The target is the ribonuclease P protein component from Cytophagales.

Target sequence: MEGTNHTYRKYSFPKRERLSSKKLIDALFTKGASFYFYPFSVRFLLADENTTCHQFMVSVSKRNFKRAVDRNRIKRLIRESYRLHKHLLDEHLPQGKFLLIAYIYTGKEIHPYDFIESKLVDSFRRLKSKMDQ

Starting antibody Fv, with heavy chain (HC) and light chain (LC) each numbered sequentially: VH: DVQLQESGPSLVKPSQTLSLTCSVTGDSDSSDRRSWIRKFPGNRLEYMGYVGYRGRTRYNPSLKSRISITRDTSKNQYYLDLNSVTTEDTATYYCANNFLDYWGQGTLVTVSA VL: DIVLTQSPATLSVTPGNSVSLSCRASQSIDTVLHWYQQKSHESPRLLIKYAKFRNSGIPSRFRGRGRGTRFRLSINSVETEDFGMYFCQQDTRFQRTFGGGTKLEIK

The predicted pose of the binder on its target:
């Protein structure tokens, strides 16, 4: 019975939270910092003052996964994990500050959801530590 | 595999400075913050503070006037100095990584005249 | 500071039975609560991260849940190796704080 509108929106992943701007993606990969956390390579950048939410993208290499269905399955697993846990990032950033984030899948196989979920949540600890530097 | 090991005196007199060293081996992330935690008699755990890779520190407000945490990244060591100790500082002292998932074995420090 | 209150202080159990340990926070910490086990003469061992995710190598009989201010650690079919102290710890903001602990002992 704790599914209020606030709780529901906390776990949504609307289009405005999806990093798709070419300009912002270019900025992320040019100016952003990065770290490795198997099965991810993570890239991040503190967004402009004009940004009102975190923006997240997933990349899966066509070289590593030839079939689009496999790449899309991996992306769906990662996006679902992000959708459920992204609120954990808000506790460690200055109020009104948001991130541009890219998760690049580096695994050679499609891991189960529970594995991806655990690794993504653990990687948030690393991301927050890097932001506190 | 990160391994941490505390070293230092087991007995310190009141009003003196308690000084401990943590040696870190098997380091997988040199930028990781390094923590000190203590456990009092009666099983109360207290987070004392951390030092970051570039020397940035944050301390438990209750200890702020007495505590110093420093590190020497070239030796993979970091240090606790706690000034002006009293018998209430008697505790087992642990070093740990930032995520508190790797802890040293702990060293008991008794503060007694 | 965020105060974590653990209950009961001591829990006596016969091996094979199941138990549940409680941790309450003085204000919401969302899911940023971790559970530790500490046996006599050992350092703390991380069991559960972020209320529900078992750390590597932790048996599945350990299960965590909770959000906000109320958290539980369950141990199904307690084994003799499980006796010791259990602590909750929050990490939502500096200063990190620990609960007072629950001692799990043989009945």
């Amino acid at each position: 019975m704790e599914g209020t509108n606030h709780t529901y929106r906390k776990y949504s992943f609307p289009k405005r939270e999806r990093l798709s701007s070419k300009k912002l993606i270019d900025a992320l990969f040019t100016k952003g910092a990065s770290f490795y956390f198997y099965p991810f390579s993570v890239r991040f950048l503190l967004a402009d003052e004009n940004t009102t939410c975190h923006q997240f993208m997933v990349s899966v290499s066509k070289r590593n996964f030839k079939r689009a269905v496999d790449r899309n399955r991996i992306k769906r697993l990662i996006r679902e994990s992000y959708r459920l846990h992204k609120h954990l990032l808000d506790e460690h950033l200055p109020q009104g500050k948001f991130l541009l984030i890219a998760y690049i899948y580096t695994g050679k196989e499609i891991h189960p959801y529970d594995f991806i979920e655990s690794k993504l949540v653990d990687s948030f600890r690393r991301l927050k530590s890097k932001m506190d530097q | 595999d990160v391994q941490l090991q505390e070293s230092g005196p087991s007995l310190v007199k009141p009003s003196q400075t308690l000084s401990l060293t943590c040696s870190v081996t098997g380091d997988s992330d040199s930028s990781d913050r390094r923590s000190w935690i203590r456990k009092f008699p009666g099983n109360r755990l207290e987070y004392m503070g951390y030092v970051g890779y570039r020397g940035r520190t944050r301390y438990n407000p209750s200890l702020k006037s007495r505590i110093s945490i420093t590190r020497d990244t070239s030796k993979n060591q970091y240090y606790l100095d706690l000034n002006s100790v009293t018998t209430e500082d008697t505790a087992t002292y642990y070093c740990a990584n930032n995520f508190l998932d790797y802890w040293g074995q702990g060293t008991l420090v008794t503060v007694s005249a | 500071d965020i105060v974590l209150t653990q209950s009961p202080a001591t829990l006596s159990v016969t091996p094979g039975n199941s138990v549940s340990l409680s941790c309450r926070a003085s204000q919401s910490i969302d899911t940023v609560l971790h559970w530790y086990q500490q046996k006599s003469h050992e350092s703390p061992r991380l069991l559960i991260k972020y209320a529900k995710f078992r750390n590597s190598g932790i048996p599945s009989r350990f299960r965590g849940r909770g959000r906000g201010t109320r958290f539980r650690l369950s141990i199904n079919s307690v084994e003799t190796e499980d006796f010791g102290m259990y602590f909750c710890q929050q990490d939502t903001r500096f200063q990190r704080t620990f609960g007072g602990g629950t001692k799990l002992e043989i009945k």

All structures and binding effects here are computed rather than measured, and may be mistaken.

With HC aspartate 29 to tyrosine and LC valine 32 to aspartate, is predicted binding tightened or loosened? Loosened greatly, by the look of it. In the parent sequence, the best design so far, Asp29 in CDR-H1 forms a salt bridge with target Arg126, and Val32 in CDR-L1 grazes target Leu88. The variant cannot be placed reliably on the target. Removing a charge pair and putting an acid beside a leucine could both hurt.

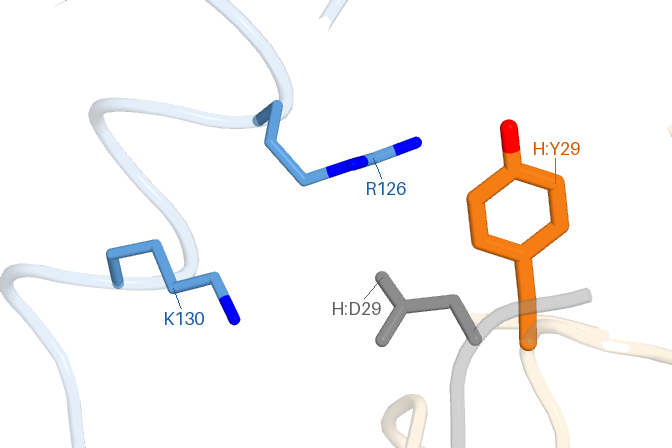
HC aspartate 29 to tyrosine, overlaid on the parent's pose near target Arg126 and Lys130, with the old side chain gray, the new one orange and target residues blue. These views use one predicted model apiece and draw its polar contacts as dashes; a bond that most other predictions lack is treated as absent in the text.

Could you tell me whether LC phenylalanine 53 to tyrosine tends to improve or spoil binding? It is predicted to spoil it badly. Phe53 in CDR-L2 rests against target Glu117, Ser118 and Val121, while the tyrosine variant has no dependable pose. The only addition is a hydroxyl, which suggests that the site lacks room or a hydrogen-bond partner for it.

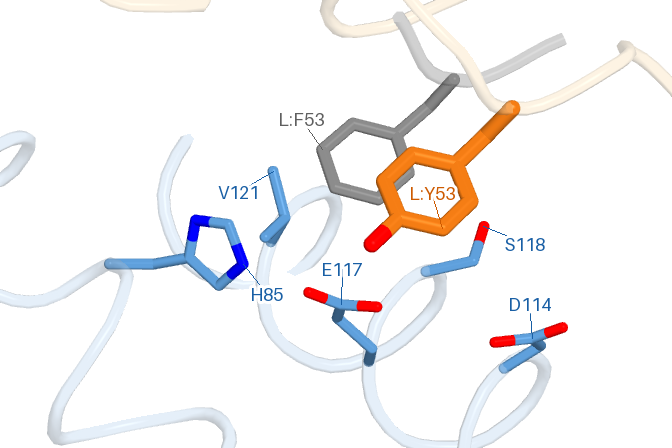
LC phenylalanine 53 to tyrosine, with target His85, Asp114, Glu117, Ser118 and Val121.

Is LC tyrosine 50 to glutamate a gain, a loss or neutral for binding? A large predicted loss. This CDR-L2 ring lies against target Leu88, Val121 and Arg125, and with glutamate the binding geometry becomes uncertain. An acid might pair with the arginine, but it probably makes a poor cover for the hydrophobic leucine and valine.

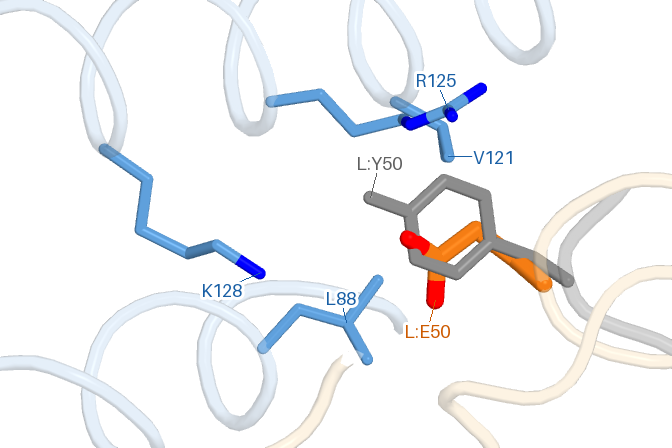
LC tyrosine 50 to glutamate, with target Leu88, Val121, Arg125 and Lys128.

Does LC tyrosine 50 to serine disrupt association with the target? Yes, in the prediction, though less severely than glutamate. Again no trustworthy pose emerges. Serine keeps a hydroxyl but is too short to span target Leu88, Val121 and Arg125, so the ring's broad surface seems to be what matters.

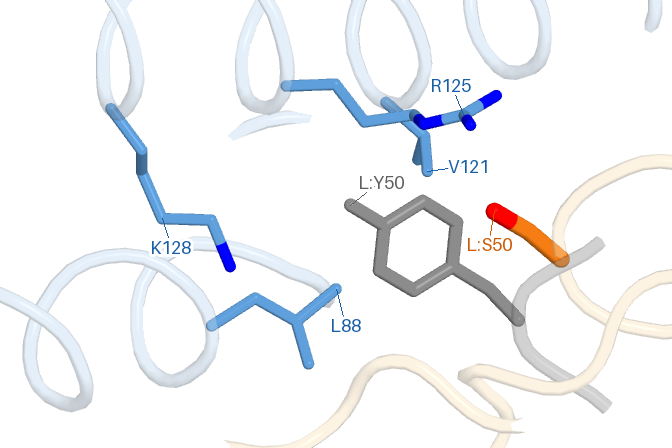
LC tyrosine 50 to serine, with target Leu88, Val121, Arg125 and Lys128.

What happens to affinity when HC arginine 33 to methionine and HC arginine 56 to methionine are introduced together? Predicted affinity falls. Arg33 in CDR-H1 and Arg56 in CDR-H2 both form salt bridges with target Asp132, and Arg33 also presses against it. The variant's placement is unresolved. Methionine is long but uncharged, so the aspartate probably loses polar support, though this round cannot weigh one arginine against the other.

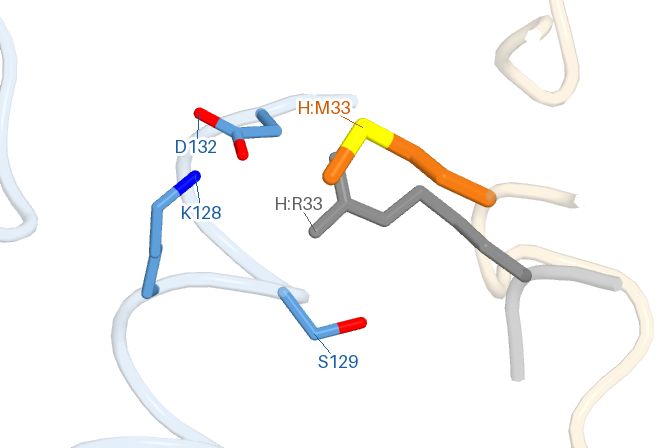
HC arginine 33 to methionine, with target Lys128, Ser129 and Asp132.

Do HC aspartate 29 to glutamine and LC threonine 31 to serine tighten or loosen binding? They loosen it, going by the prediction. Asp29 pairs with target Arg126, while Thr31 in CDR-L1 only brushes target Leu88. No clear pose is found after the swaps. Glutamine can hydrogen bond but has no charge to offer the arginine, a plausible cause that cannot be separated from the lost threonine methyl.

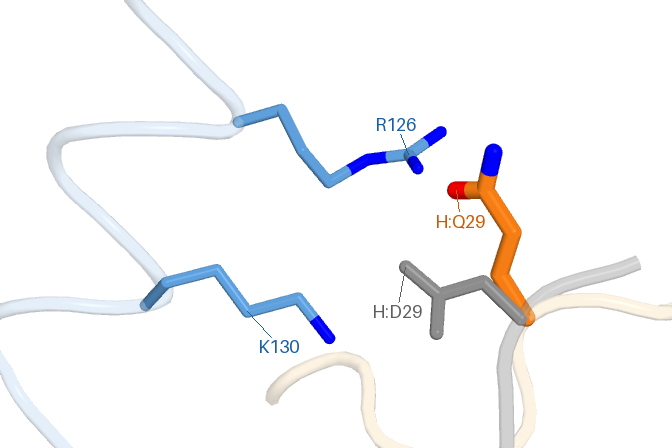
HC aspartate 29 to glutamine, overlaid on the parent's pose near target Arg126 and Lys130.

Would LC tyrosine 50 to leucine, along with LC threonine 92 to leucine, tend to improve or spoil binding? The pair is expected to spoil it severely. Thr92 in CDR-L3 lightly touches target Glu91 and His92, whereas Tyr50 covers target Leu88, Val121 and Arg125. The variant has no settled pose. Branched leucine may be a poor stand-in for a flat ring, but either swap could contribute.

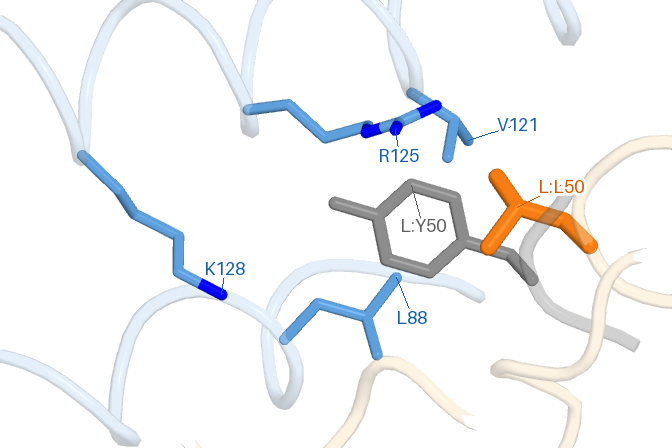
LC tyrosine 50 to leucine, with target Leu88, Val121, Arg125 and Lys128.

How would you label HC serine 31 to glutamate: gain, loss or neutral? A predicted gain. Ser31 in CDR-H1 hydrogen bonds to target Lys130. Glutamate turns that contact into a salt bridge and keeps the backbone hydrogen bond to target Gln133. Adding charge attraction on this basic stretch of the target probably explains the benefit. Glu31 joins the parent sequence.

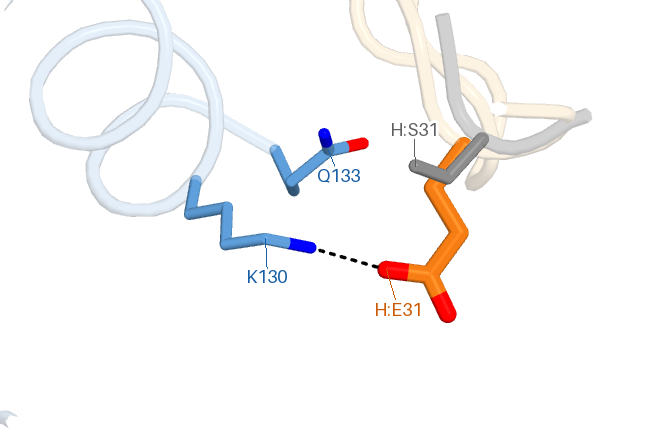
HC serine 31 to glutamate, with target Lys130 and Gln133.

Is association disrupted by HC arginine 54 to histidine with LC phenylalanine 53 to valine? Yes, modelled association is weakened. Arg54 in CDR-H2 just reaches target Gln133, while Phe53 lies across target Glu117, Ser118 and Val121. The new contacts are unknown because the pose is uncertain. Valine may be too small to replace the ring, although the histidine's share is untested.

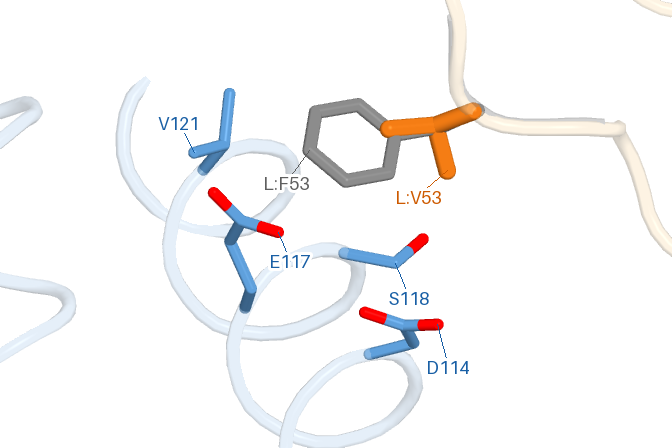
LC phenylalanine 53 to valine, overlaid on the parent's pose near target Asp114, Glu117, Ser118 and Val121.

How does affinity respond to HC asparagine 98 to threonine plus LC phenylalanine 53 to tyrosine? Computed affinity falls steeply. Asn98 in CDR-H3 has only a glancing contact with target Ser129, and the variant finds no convincing placement. Tyr53 alone was already very damaging, so disturbed packing around target Val121 could account for this, with no sign of rescue from Glu31 or Thr98.

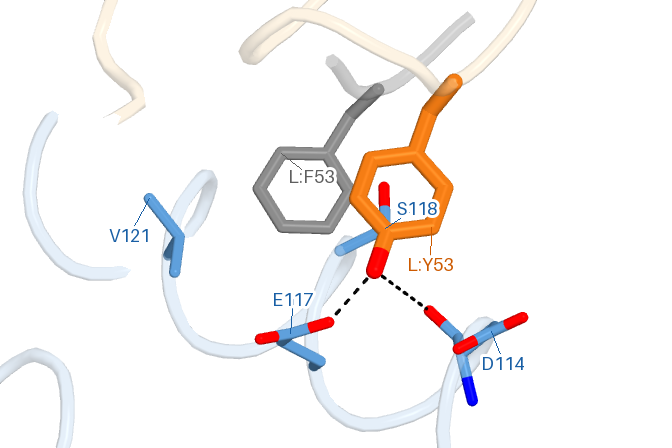
LC phenylalanine 53 to tyrosine, with target Asp114, Glu117, Ser118 and Val121.

With LC tyrosine 50 to leucine on its own, is binding tightened or loosened? Much loosened, the prediction suggests. The ring that covered target Leu88, Val121 and Arg125 is gone, and no reliable pose remains. Leucine here is therefore harmful without the swap at LC 92. Since glutamate and serine also lose ground, the site appears to want an aromatic face, and hydrophobicity alone is not enough.

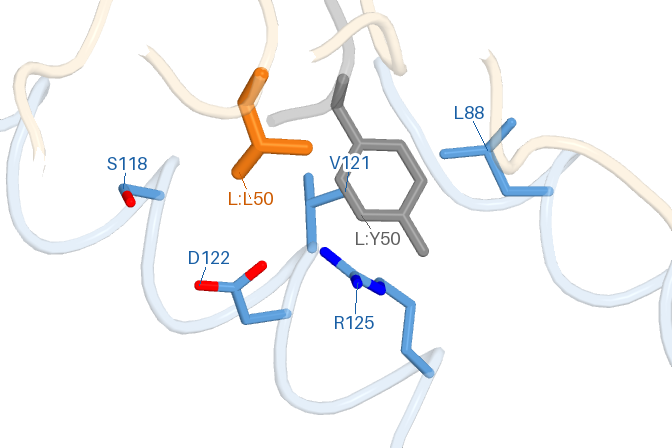
LC tyrosine 50 to leucine, with target Leu88, Ser118, Val121, Asp122 and Arg125.

Can you say whether HC arginine 33 to histidine with HC glycine 52 to threonine tends to improve or spoil binding? It is predicted to improve it greatly. Arg33 had a salt bridge with target Asp132. His33 instead hydrogen bonds to both the side chain and backbone of that residue and nestles against target Ser129. In CDR-H2, Gly52 grazed target Gln133, and Thr52 lightly touches Asp132 as well.

Elsewhere, HC Glu31 loses its backbone bond to target Gln133, and LC Asp30 no longer sits close to the like-charged target Glu91. A compact polar ring may fit here better than a long arginine, especially with HC Arg56 still supplying a positive charge, but neither swap is tested alone. Both enter the parent sequence.

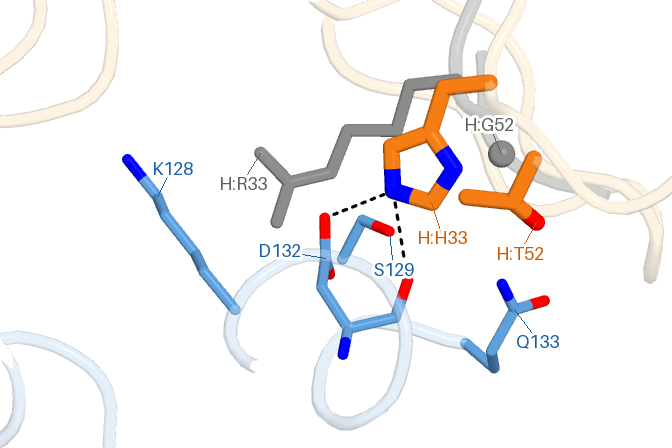
HC arginine 33 to histidine and HC glycine 52 to threonine, with target Lys128, Ser129, Asp132 and Gln133.

Do HC aspartate 29 to asparagine and HC tyrosine 50 to valine amount to a gain, a loss or neither? A loss, as modelled. The salt bridge from position 29 to target Arg126 fades to a faint touch. HC Tyr50 in CDR-H2 hydrogen bonded to and leaned on target Asp132, whereas valine makes no lasting contact. HC His33 loses its bond to the Asp132 side chain while gaining one to the backbone of target Ser129, and LC Asp30 again nears target Glu91. Both swaps remove polar contacts, so they may share the cost.

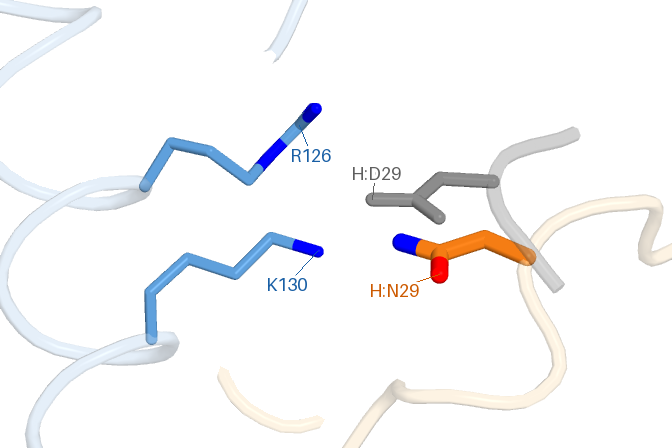
HC aspartate 29 to asparagine, with target Arg126 and Lys130.

Does LC aspartate 30 to threonine, paired with LC lysine 52 to threonine, disrupt association? Yes, it is predicted to. Asp30 in CDR-L1 had a salt bridge with target Lys10 and a hydrogen bond to target His87, but threonine merely rests on target Glu91. In CDR-L2, Lys52 paired with target Glu117, and its replacement holds no stable contact. Short, neutral side chains apparently cannot make up for the lost charge pairs.

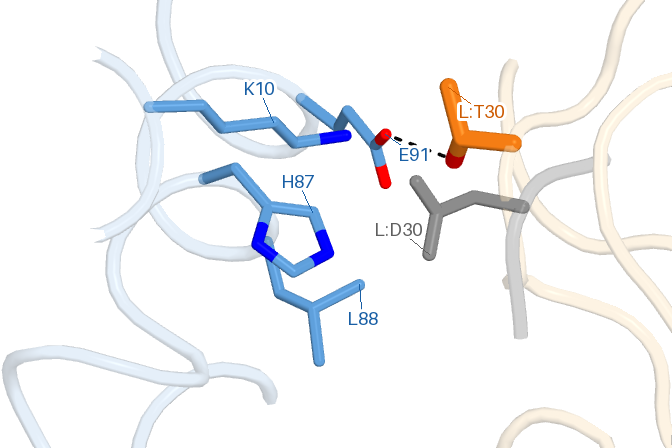
LC aspartate 30 to threonine, with target Lys10, His87, Leu88 and Glu91.

What becomes of affinity with HC arginine 54 to glutamine and LC phenylalanine 53 to leucine? Predicted affinity drops sharply. Gln54 sits more fully against target Gln133 than arginine did. Leu53 keeps target Glu117 and Val121 but loses Ser118, and neighboring LC Lys52 loses its salt bridge to Glu117.

HC His33 also gives up its bond to the backbone of target Asp132, HC Arg56 leaves Gln133, and LC Asp30 approaches target Glu91. New hydrogen bonds, from the HC Glu31 backbone to Gln133 and from LC Lys49 to Ser118, seemingly do not compensate. Losing the ring may unsettle the interface, but the contacts do not explain why this pair fares worse than the earlier histidine and valine pair did against its parent.

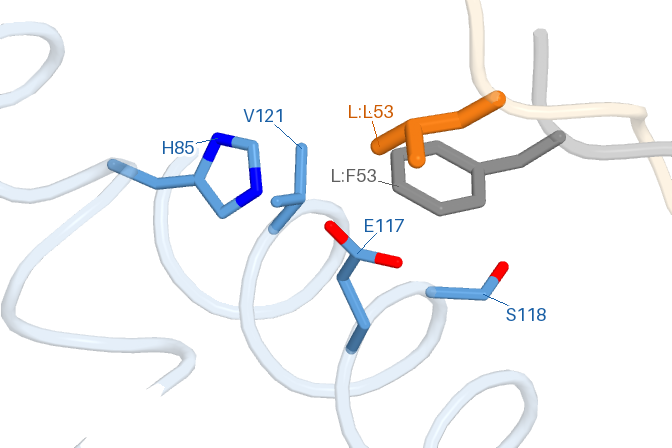
LC phenylalanine 53 to leucine, with target His85, Glu117, Ser118 and Val121.

With HC arginine 54 to glutamine and HC phenylalanine 99 to glutamate, is binding tightened or loosened? Loosened, by the look of the prediction. Gln54 again settles against target Gln133. Phe99 in CDR-H3 lay against target Arg125 and Arg126, with a backbone hydrogen bond to Arg125. Glutamate keeps the Arg125 contacts and trades packing on Arg126 for a salt bridge. The contacts alone do not explain the decline: the ring may be worth more than the charge pair, or Gln54 may carry a cost.

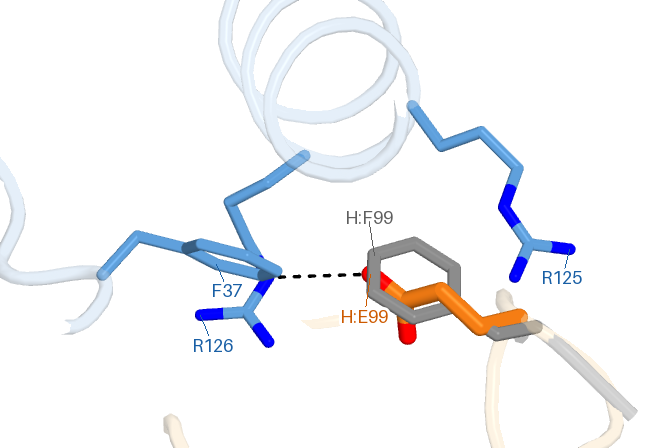
HC phenylalanine 99 to glutamate, with target Phe37, Arg125 and Arg126.

The best design overall carries HC serine 31 to glutamate, arginine 33 to histidine and glycine 52 to threonine. It is predicted to bind far better than the start, with a confidently modelled interface.

Final sequence: VH: DVQLQESGPSLVKPSQTLSLTCSVTGDSDSEDHRSWIRKFPGNRLEYMGYVTYRGRTRYNPSLKSRISITRDTSKNQYYLDLNSVTTEDTATYYCANNFLDYWGQGTLVTVSA VL: DIVLTQSPATLSVTPGNSVSLSCRASQSIDTVLHWYQQKSHESPRLLIKYAKFRNSGIPSRFRGRGRGTRFRLSINSVETEDFGMYFCQQDTRFQRTFGGGTKLEIK

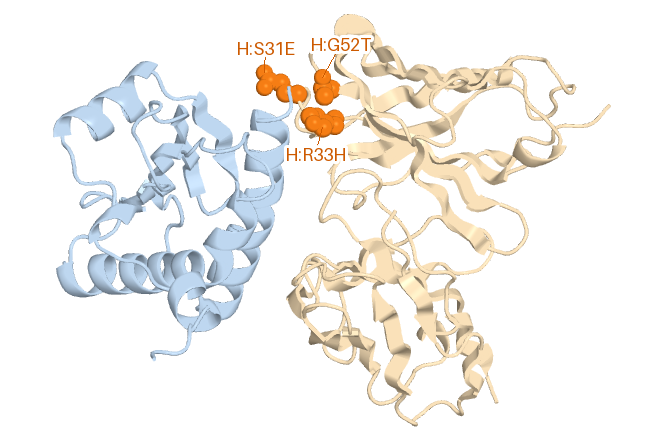
The whole final complex, with the target pale blue, the binder pale orange and side chains that differ from the start as orange spheres.

Against this target, the predictions favor aromatic rings along the helical surface from Glu117 to Arg126. LC Tyr50 covers target Leu88, Val121 and Arg125, LC Phe53 covers Glu117, Ser118 and Val121, and HC Phe99 lies on Arg125 and Arg126. Evidence is firmest for the LC rings, where single swaps were tested.

Around them, the predictions favor matched charges: HC Asp29, HC Glu31 and LC Asp30 facing target Arg126, Lys130 and Lys10, and LC Lys49 and Lys52 facing target Asp122 and Glu117. Target Asp132 appears best served by hydrogen bonds from HC His33 and HC Tyr50 and a salt bridge from HC Arg56, with HC Thr52 nearby.

The predictions argue against small, branched or acidic replacements for the rings, a hydroxyl at LC 53, neutralizing the paired charges, and surrounding target Asp132 with nonpolar side chains.